The starting design was a 122-residue nanobody set against a bacterial DUF2442 domain-containing protein. All structures and effects described here were computed from models of the binding interface, and none was measured.

Target sequence: MEIDVGDIRPVSVAFTADELVVTLADGRKIATPLGWYPRLRDASVAARAHFELMPMGIHWPELDEDLGIAGMLRGRPAA

Starting nanobody: QVQLAESGGGLVQAGGSLRLSCAASGRTFSSYSMGWFRQAPGKERDFVAGISQSGGITYYADSVKGRFTITRDNYKNTLYLQMDSLKPEDTAVYYCKGFIDSPDSPRWKTVWGQGTLVTVSS

Computed backbone of the complex, before any changes:
């Protein structure tokens, strides 16, 4: 049985010039190169800003991009 | 492959209630995080509600908070959306979507249902 991972659930998303930054409910931050996520890197500022927080991930409806927090913590590029 | 099938849509008057179901066929439903999405005519598909694998964590779009409740039954492999205090602006095709981690990528593997129409008359 998997337990809920509420302590790693995302609570905010931010972008810098070259990074995607996700803040988790337990206070950790994931800062990852934006170049690892071509759909986000190549998207407009507005499309990047339009995201939905999910219990264990993030959905960008205009980009059809769905990233899981567990996968981001492993540190592999999407492409 | 996991397949998802929504049911429970229909015509309802404003202020009414409706319960949507999303039946999963195949194994491992309990490994999926799940969500409900909706698409109104002429609009983009919007997030409605999400639920963790065990059901312990839920998220709701602001437009439905306090009116809609997402639940799941992992023994019946079924996701639910209880919709109360319905408004004409809730009229849309409602889709369930499953999300499962991939060991090789941060990108979720995803699956969509085919949708069920909800019409709320004024």
């Amino acid at each position: 049985m998997e337990i809920d991972v509420g302590d790693i659930r995302p609570v905010s998303v931010a972008f810098t010039a070259d990074e995607l930054v996700v803040t988790l409910a337990d206070g950790r931050k994931i800062a990852t190169p934006l170049g690892w996520y071509p759909r986000l890197r190549d998207a407009s500022v507005a499309a990047r800003a339009h995201f939905e927080l999910m219990p264990m991930g993030i959905h960008w409806p205009e980009l059809d991009e769905d990233l899981g927090i567990a996968g981001m913590l492993r540190g592999r590029p999407a492409a | 492959q996991v397949q998802l099938a929504e049911s429970g849509g229909g015509l309802v008057q404003a202020g009414g209630s409706l319960r949507l179901s999303c039946a999963a066929s195949g194994r491992t439903f309990s490994s999926y995080s799940m969500g409900w999405f909706r698409q109104a005519p002429g609009k983009e598909r919007d997030f409605v509600a999400g639920i963790s694998q065990s059901g312990g964590i839920t998220y709701y779009a602001d437009s439905v908070k306090g009116r809609f409740t997402i639940t799941r039954d992992n023994y019946k492999n079924t996701l639910y959306l209880q919709m109360d205090s319905l408004k004409p602006e809730d009229t849309a095709v409602y889709y369930c979507k499953g999300f499962i981690d991939s060991p090789d990528s941060p990108r979720w593997k995803t699956v969509w249902g085919q949708g069920t129409l909800v019409t709320v008359s004024s």

Numbering runs sequentially along each chain, without an antibody scheme. The nanobody's CDR3 lay along the target's E65–G68 strand and reached the helix and tail beyond it, making backbone hydrogen bonds through P106 and W108 and salt bridges through K97 and R107. In CDR2, I57 and Y59 rested against the target's R9 and P55, and S54 hydrogen-bonded to its D4. The framework's F37 met the target's H59, while F47 met its E52 and M54.

## W108L and K109I

The first variant carried two CDR3 edits, W108L and K109I. W108 had covered the target's M54, M56, G57 and D66–G68, with a backbone hydrogen bond to D66, while K109 had no lasting contact. The variant was a better predicted binder and became the working design. L108 kept the backbone bond and touched M56 and D66–G68, and I109 remained unengaged. Elsewhere, the binder's D101 gained a salt bridge to the target's R74. Leucine apparently sufficed here, but neither edit could be credited alone.

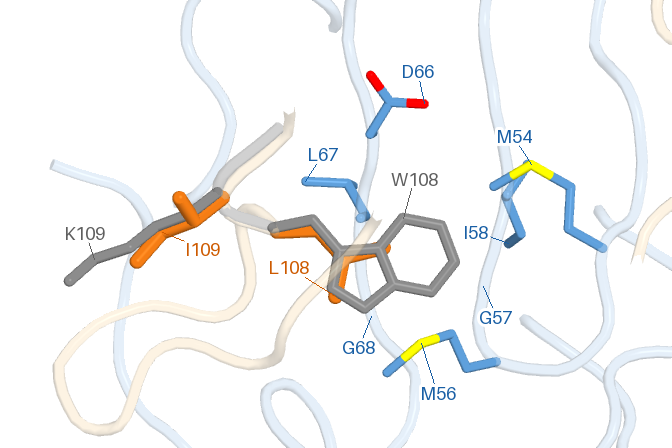
W108L and K109I near target M54, M56 and D66–G68, with old side chains in gray, new ones in orange and target residues in blue. Dashes in these pictures mark polar contacts in a single prediction; the text follows the consensus of the predictions, so the two can differ.

## F99I

F99I changed a CDR3 ring that lay against the target's M54 and D66. The predicted effect was negative, and F99 stayed. The variant could not be placed reliably on the target, so its contacts offered no explanation. Isoleucine may have lacked the reach and flat face of phenylalanine.

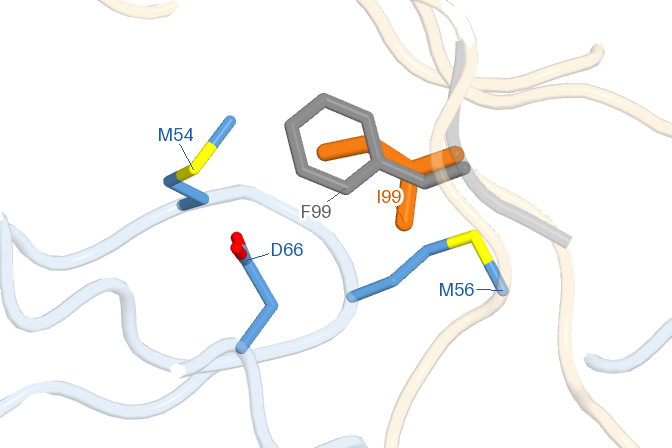
F99I with target M54, M56 and D66.

## L108T

L108T replaced the leucine lying over the target's M56 and D66–G68. The modelled interaction got much weaker, and the edit was dropped. No dependable binding arrangement emerged. A short, polar side chain branched near the backbone was plausibly a poor substitute for leucine's nonpolar bulk.

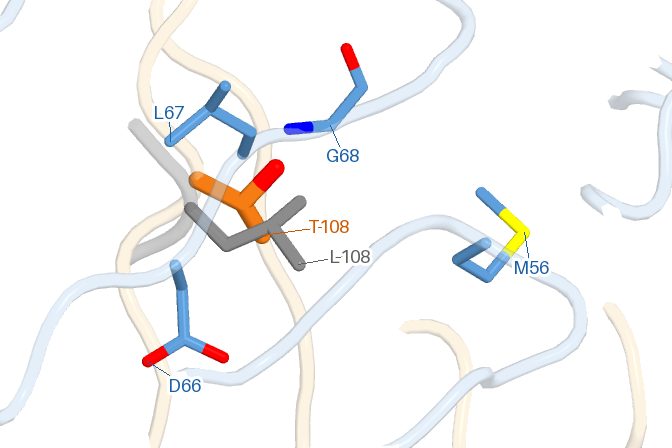
L108T with target M56 and D66–G68.

## G50Y

In CDR2, G50Y added a ring to a residue that had only grazed the target's P55. This was computed to be highly favorable and entered the working design. Y50 nestled against the target's V5 and M56, probably filling nonpolar space that glycine left empty. The surrounding interface shifted too: the binder's F37 moved from target H59 to M54, F47 left target E52 and gained P55, and S52 gained a hydrogen bond to target E2.

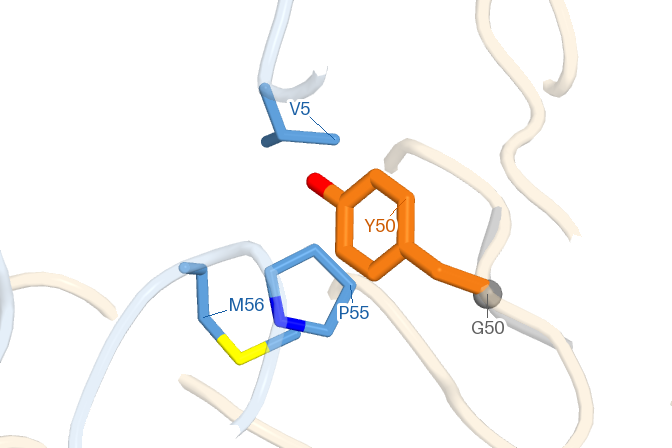
G50Y with target V5, P55 and M56, the old binder laid onto the new pose.

## P106S

P106S altered a CDR3 proline that touched the target's Y37, G71, M72 and R76–A78 and shared a backbone hydrogen bond with G68. The edit was predicted to be beneficial and was kept. S106 preserved the G68 bond and added hydrogen bonds to the backbone of R76 and P77. Serine offers a hydroxyl and a backbone NH, both absent from proline, and these seemed to outweigh the reduced nonpolar contact and a lost salt bridge between binder D104 and target R76.

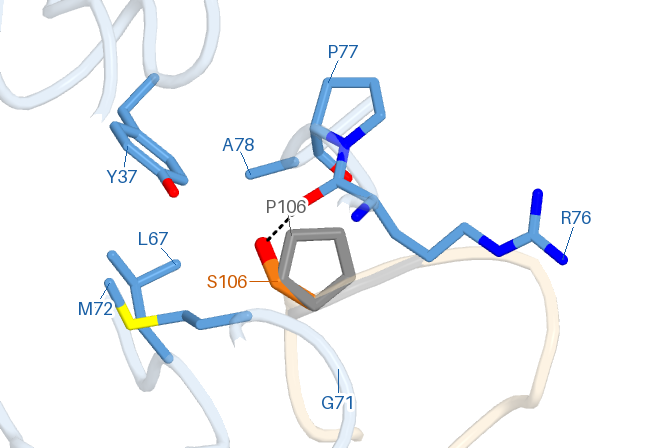
P106S with target Y37, G71, M72 and R76–A78.

## K97R

K97, at the base of CDR3, formed a salt bridge with the target's D66. K97R gave a poorer predicted binder, so lysine was retained. R97 made the same bridge, and the binder's R45 gained another with target E52. The contacts did not account for the decline, though the bulkier arginine may have fitted less well.

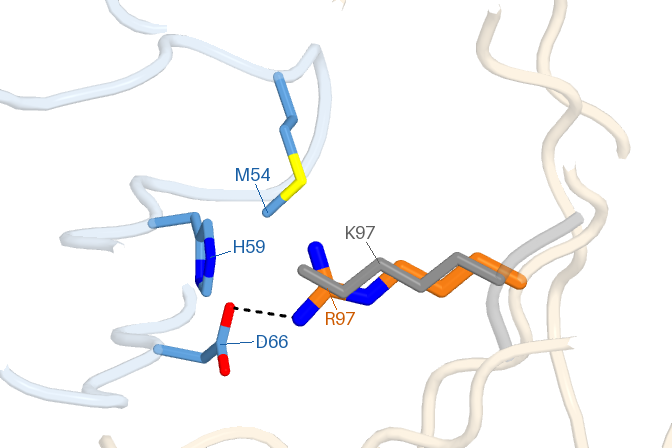
K97R with target M54, H59 and D66.

## R107Y

R107Y removed a CDR3 arginine that formed a salt bridge with the target's E65 and touched A78, while sitting near the like charge of R39. The edit was computed to be unfavorable and was set aside. Y107 hydrogen-bonded to E65 and touched L67 and A78, but could not form the salt bridge. The bridge from binder D101 to target R74 also disappeared. Pairing with E65 was probably worth more than relief from R39.

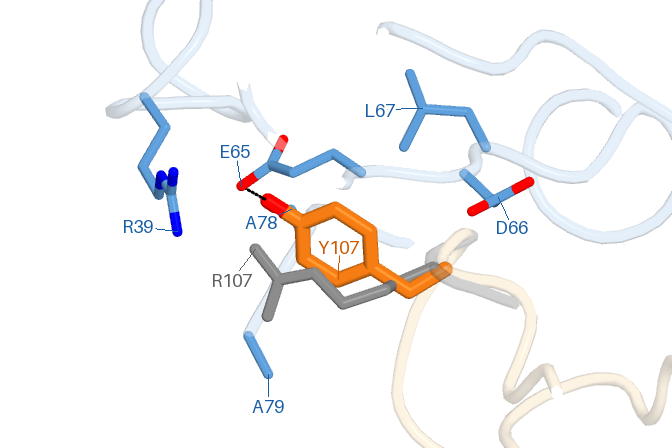
R107Y with target R39, E65, L67 and A78.

## P103F

P103F changed a CDR3 proline whose only contact was a backbone hydrogen bond to the target's R76. The modelled interaction got stronger, and F103 joined the working design. It kept that bond and lay against the target's R74, to which it now made a backbone hydrogen bond while the binder's S102 lost one. An aromatic face suits arginine's long, flat-ended side chain, which may explain the gain.

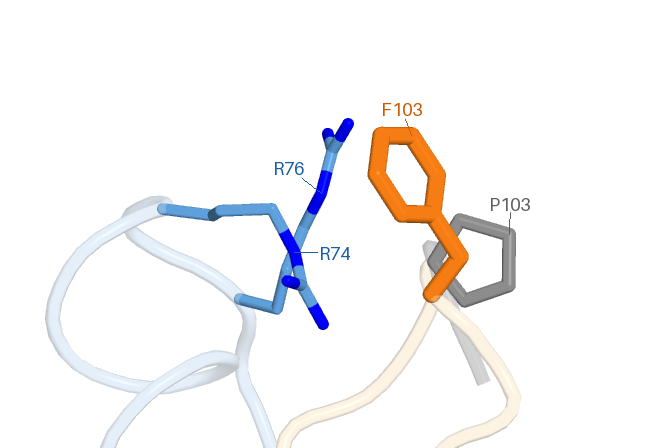
P103F with target R74 and R76.

## S105Y

S105, also in CDR3, hydrogen-bonded to the backbone of the target's P77. The predicted effect of S105Y was negative, and the working design was unchanged. Y105 reached the target's W36 and Y37 and formed hydrogen bonds with R74 and R76. However, the neighboring binder residue S106 lost its bonds to the target's R76–A78 backbone and engaged Y37 instead. The large ring seemed to gain its contacts by disturbing the loop's hold on the tail.

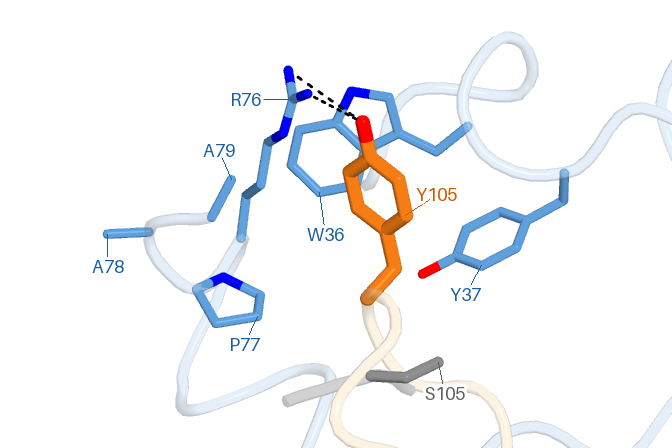
S105Y with target W36, Y37 and R76–A78.

## F103Y

F103Y added a hydroxyl to the ring resting on the target's R74, at a residue whose backbone bonded to R74 and R76. The edit was predicted to be neutral, and F103 was kept. Y103 still lay against R74 but lacked the backbone bonds, suggesting that the ring contact mattered more than they did.

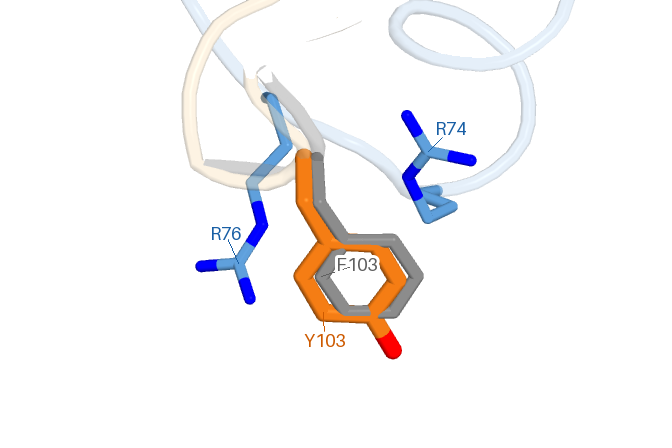
F103Y with target R74 and R76.

## S54D and F103P

This variant combined S54D in CDR2 with F103P in CDR3. S54 had hydrogen-bonded to the target's E2 through side chain and backbone, and F103 had engaged R74 and R76. It was a much poorer predicted binder and was discarded. D54 made no lasting contact, the binder's Q53 and I57 let go of E2, and P103 kept only the R76 bond. The drop exceeded the earlier gap between proline and phenylalanine, so repulsion between D54 and the target's acidic N-terminus probably contributed.

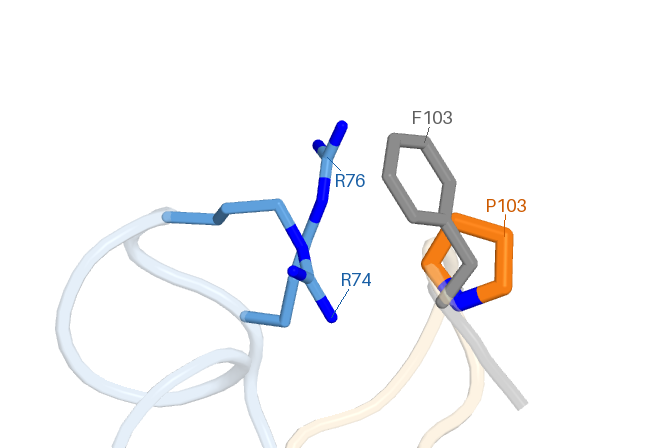
F103P with target R74 and R76.

## S106D

S106D placed a charge at the serine that hydrogen-bonded to the backbone of the target's G68 and R76–A78. This was computed to be strongly unfavorable, and serine stayed. D106 kept the G68 bond and gained a salt bridge to R76 and a hydrogen bond to Y37, but lost the bonds to the tail's backbone. The binder's F103 and S105 lost contacts as well. A carboxylate cannot donate hydrogen bonds as a hydroxyl does, and it was probably costly to bury.

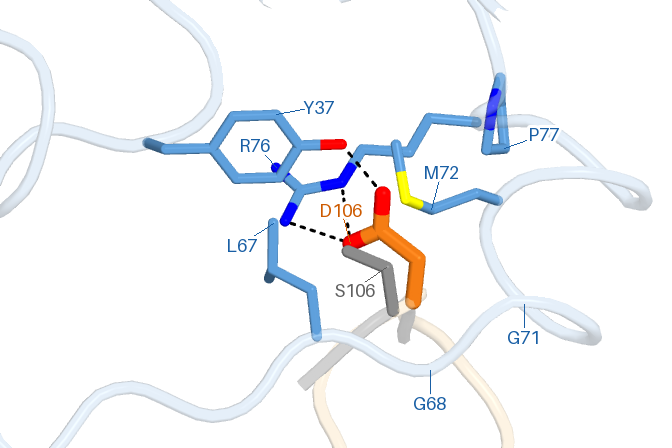
S106D with target Y37, G68, M72, R76 and P77.

## Y50G

Y50G removed the CDR2 ring lying against the target's V5 and M56. The modelled interaction got far weaker, so Y50 remained. G50 had no lasting contact, the binder's F37 and F47 returned to target H59 and E52, and S52 lost its bond to target E2. This reversal supported the idea that the tyrosine both filled space and set how the nanobody sat.

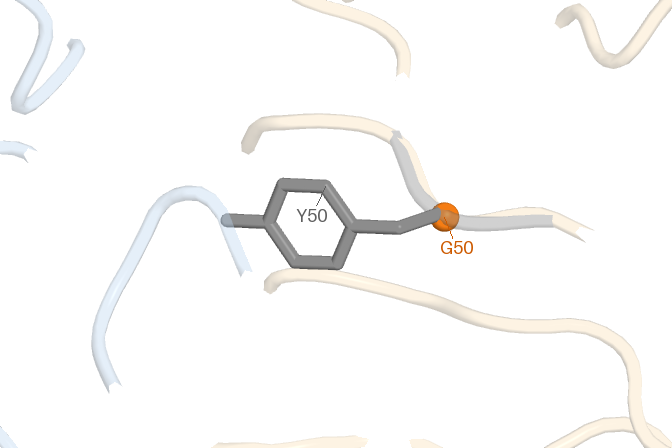
Y50G, with the old binder laid onto the new pose and no target residue close enough to be drawn.

## L108V

L108V shortened the leucine that touched the target's D66–G68 and shared a backbone hydrogen bond with D66. The edit was predicted to be strongly deleterious and was not adopted. V108 kept its D66 contacts but no longer reached L67 or G68. Because nonpolar valine fared badly just as threonine had, short length or branching near the backbone seemed a likelier problem than polarity alone.

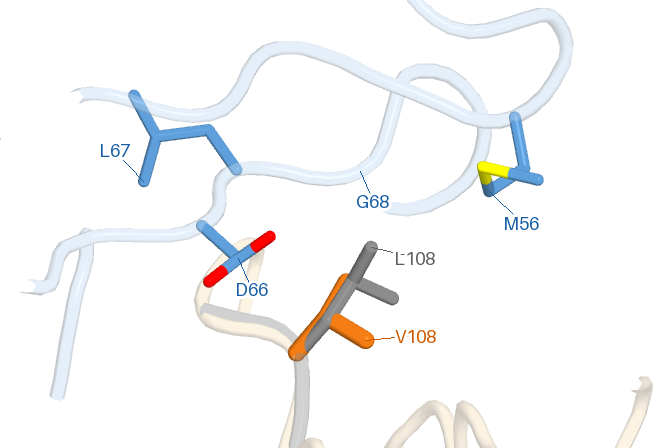
L108V with target M56 and D66–G68.

## Q53Y and S54N

Q53Y and S54N changed adjacent CDR2 residues that both hydrogen-bonded to the target's E2. Their joint predicted effect was negative, and neither was carried forward. Y53 had no lasting contact, N54 bonded to E2 only through its side chain, and the binder's I57 lost touch with target I3. The hold on the N-terminus seemed to loosen, although the share of each edit was unknown.

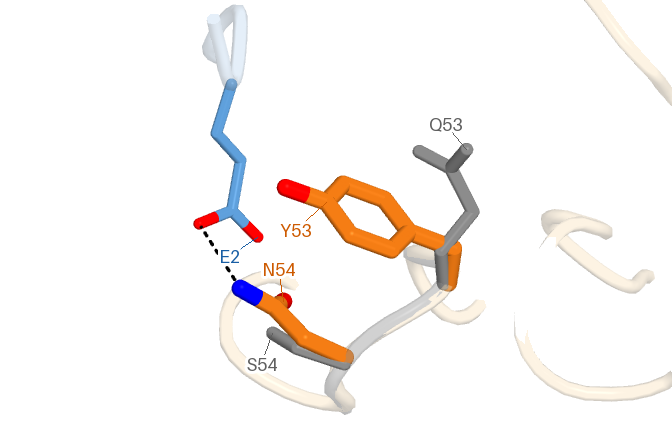
S54N and Q53Y with target E2.

## F103L and S105I

F103L and S105I put aliphatic side chains in place of the ring on the target's R74 and the hydroxyl bonded to the backbone of P77. The result was a far poorer predicted binder, and both edits were dropped. L103 kept only a backbone bond to R76, while I105 touched the target's A78 and A79 and made no bond to P77. Either loss, or both, could have been responsible.

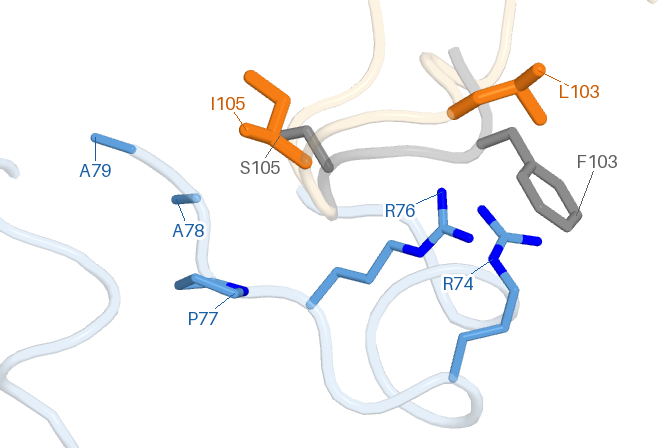
S105I and F103L with target R74 and R76–A79.

## Y59K

Y59K replaced a CDR2 tyrosine that spanned the target's V5, G6, R9 and P55 and hydrogen-bonded to R9. The modelled interaction got weaker, and tyrosine was retained. K59 touched P55 and bonded to the backbone of target L53, but lost the rest. The binder's Y50 also slipped off V5. Lysine probably could not match the ring's breadth, and its charge would be unwelcome near R9.

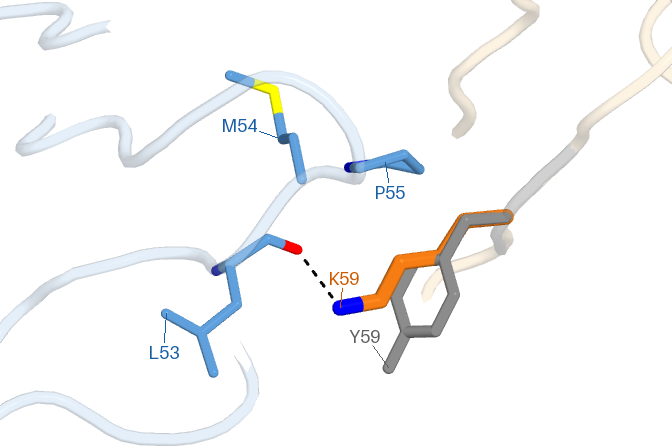
Y59K with target L53, M54 and P55, the old binder laid onto the new pose.

## S106P

S106P restored the starting residue in place of the serine bonded to the target's G68 and R76–A78 backbone. It was computed to be unfavorable, leaving the working design as it was. P106 kept the G68 bond and regained its broad contacts, including Y37 and M72, but made no hydrogen bonds to the tail. The binder's S105 also lost its bond to P77. Hydrogen bonding again appeared more valuable here than nonpolar coverage.

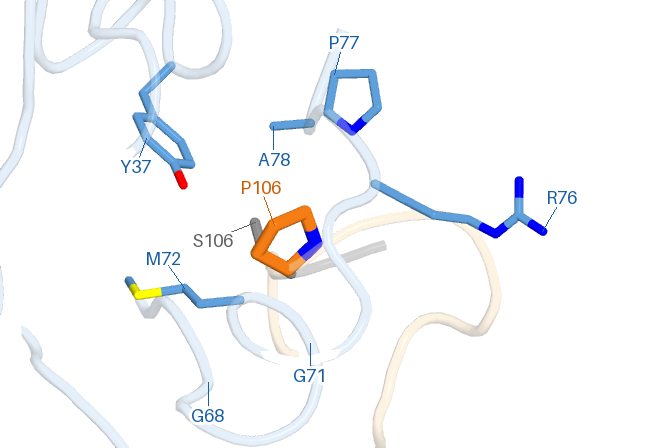
S106P with target Y37, G68, G71, M72 and R76–A78.

## S106T

S106T added a methyl group to the same serine, which touched the target's G71 and bonded to G68 and R76–A78. The edit was predicted to be deleterious and was not kept. T106 held the bonds to G68, R76 and P77 and touched Y37, L67 and M72, but lost G71 and the A78 bond. The methyl may have crowded the site and displaced the hydroxyl.

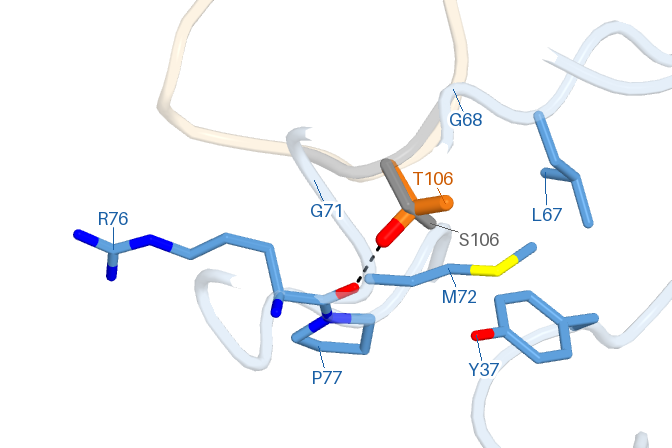
S106T with target Y37, L67, G68, M72, R76 and P77.

## The final design

The best design overall carried G50Y, P103F, P106S, W108L and K109I. It was a far better predicted binder than the starting nanobody, and its interface was modelled with confidence.

Final nanobody: QVQLAESGGGLVQAGGSLRLSCAASGRTFSSYSMGWFRQAPGKERDFVAYISQSGGITYYADSVKGRFTITRDNYKNTLYLQMDSLKPEDTAVYYCKGFIDSFDSSRLITVWGQGTLVTVSS

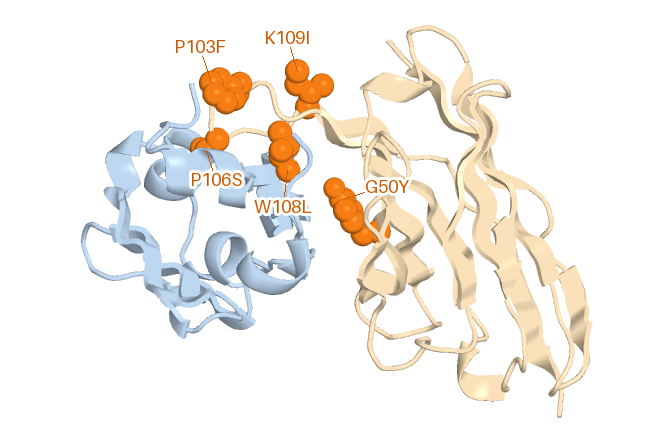
The whole final complex, with the target in pale blue, the binder in pale orange and side chains that differ from the start as orange spheres.

## What the target wants from a binder

The predictions favored aromatic cover for the target's V5 and M54–M56 surface. Tyrosine at binder position 50 gave the largest gain, and Y59 and F99 each outperformed the nonaromatic replacement tried. Along the target's D66–G68 strand, they favored a long hydrophobic side chain such as leucine at binder position 108, with short, branched valine and threonine to be avoided.

At the target's tail, the models preferred small hydroxyl side chains, with serine at binder positions 105 and 106 bonding to the R76–A78 backbone. Larger or charged replacements made new contacts but lost some of those bonds. Binder position 103 did best with phenylalanine or tyrosine against the target's R74.

The predictions also favored keeping the binder's K97 and R107 paired with the target's D66 and E65, where even a lysine-to-arginine swap at 97 was unfavorable. Less certainly, since the edits came in pairs, they favored leaving the binder's Q53 and S54 bonded to the target's E2 and keeping negative charge away from that acidic end.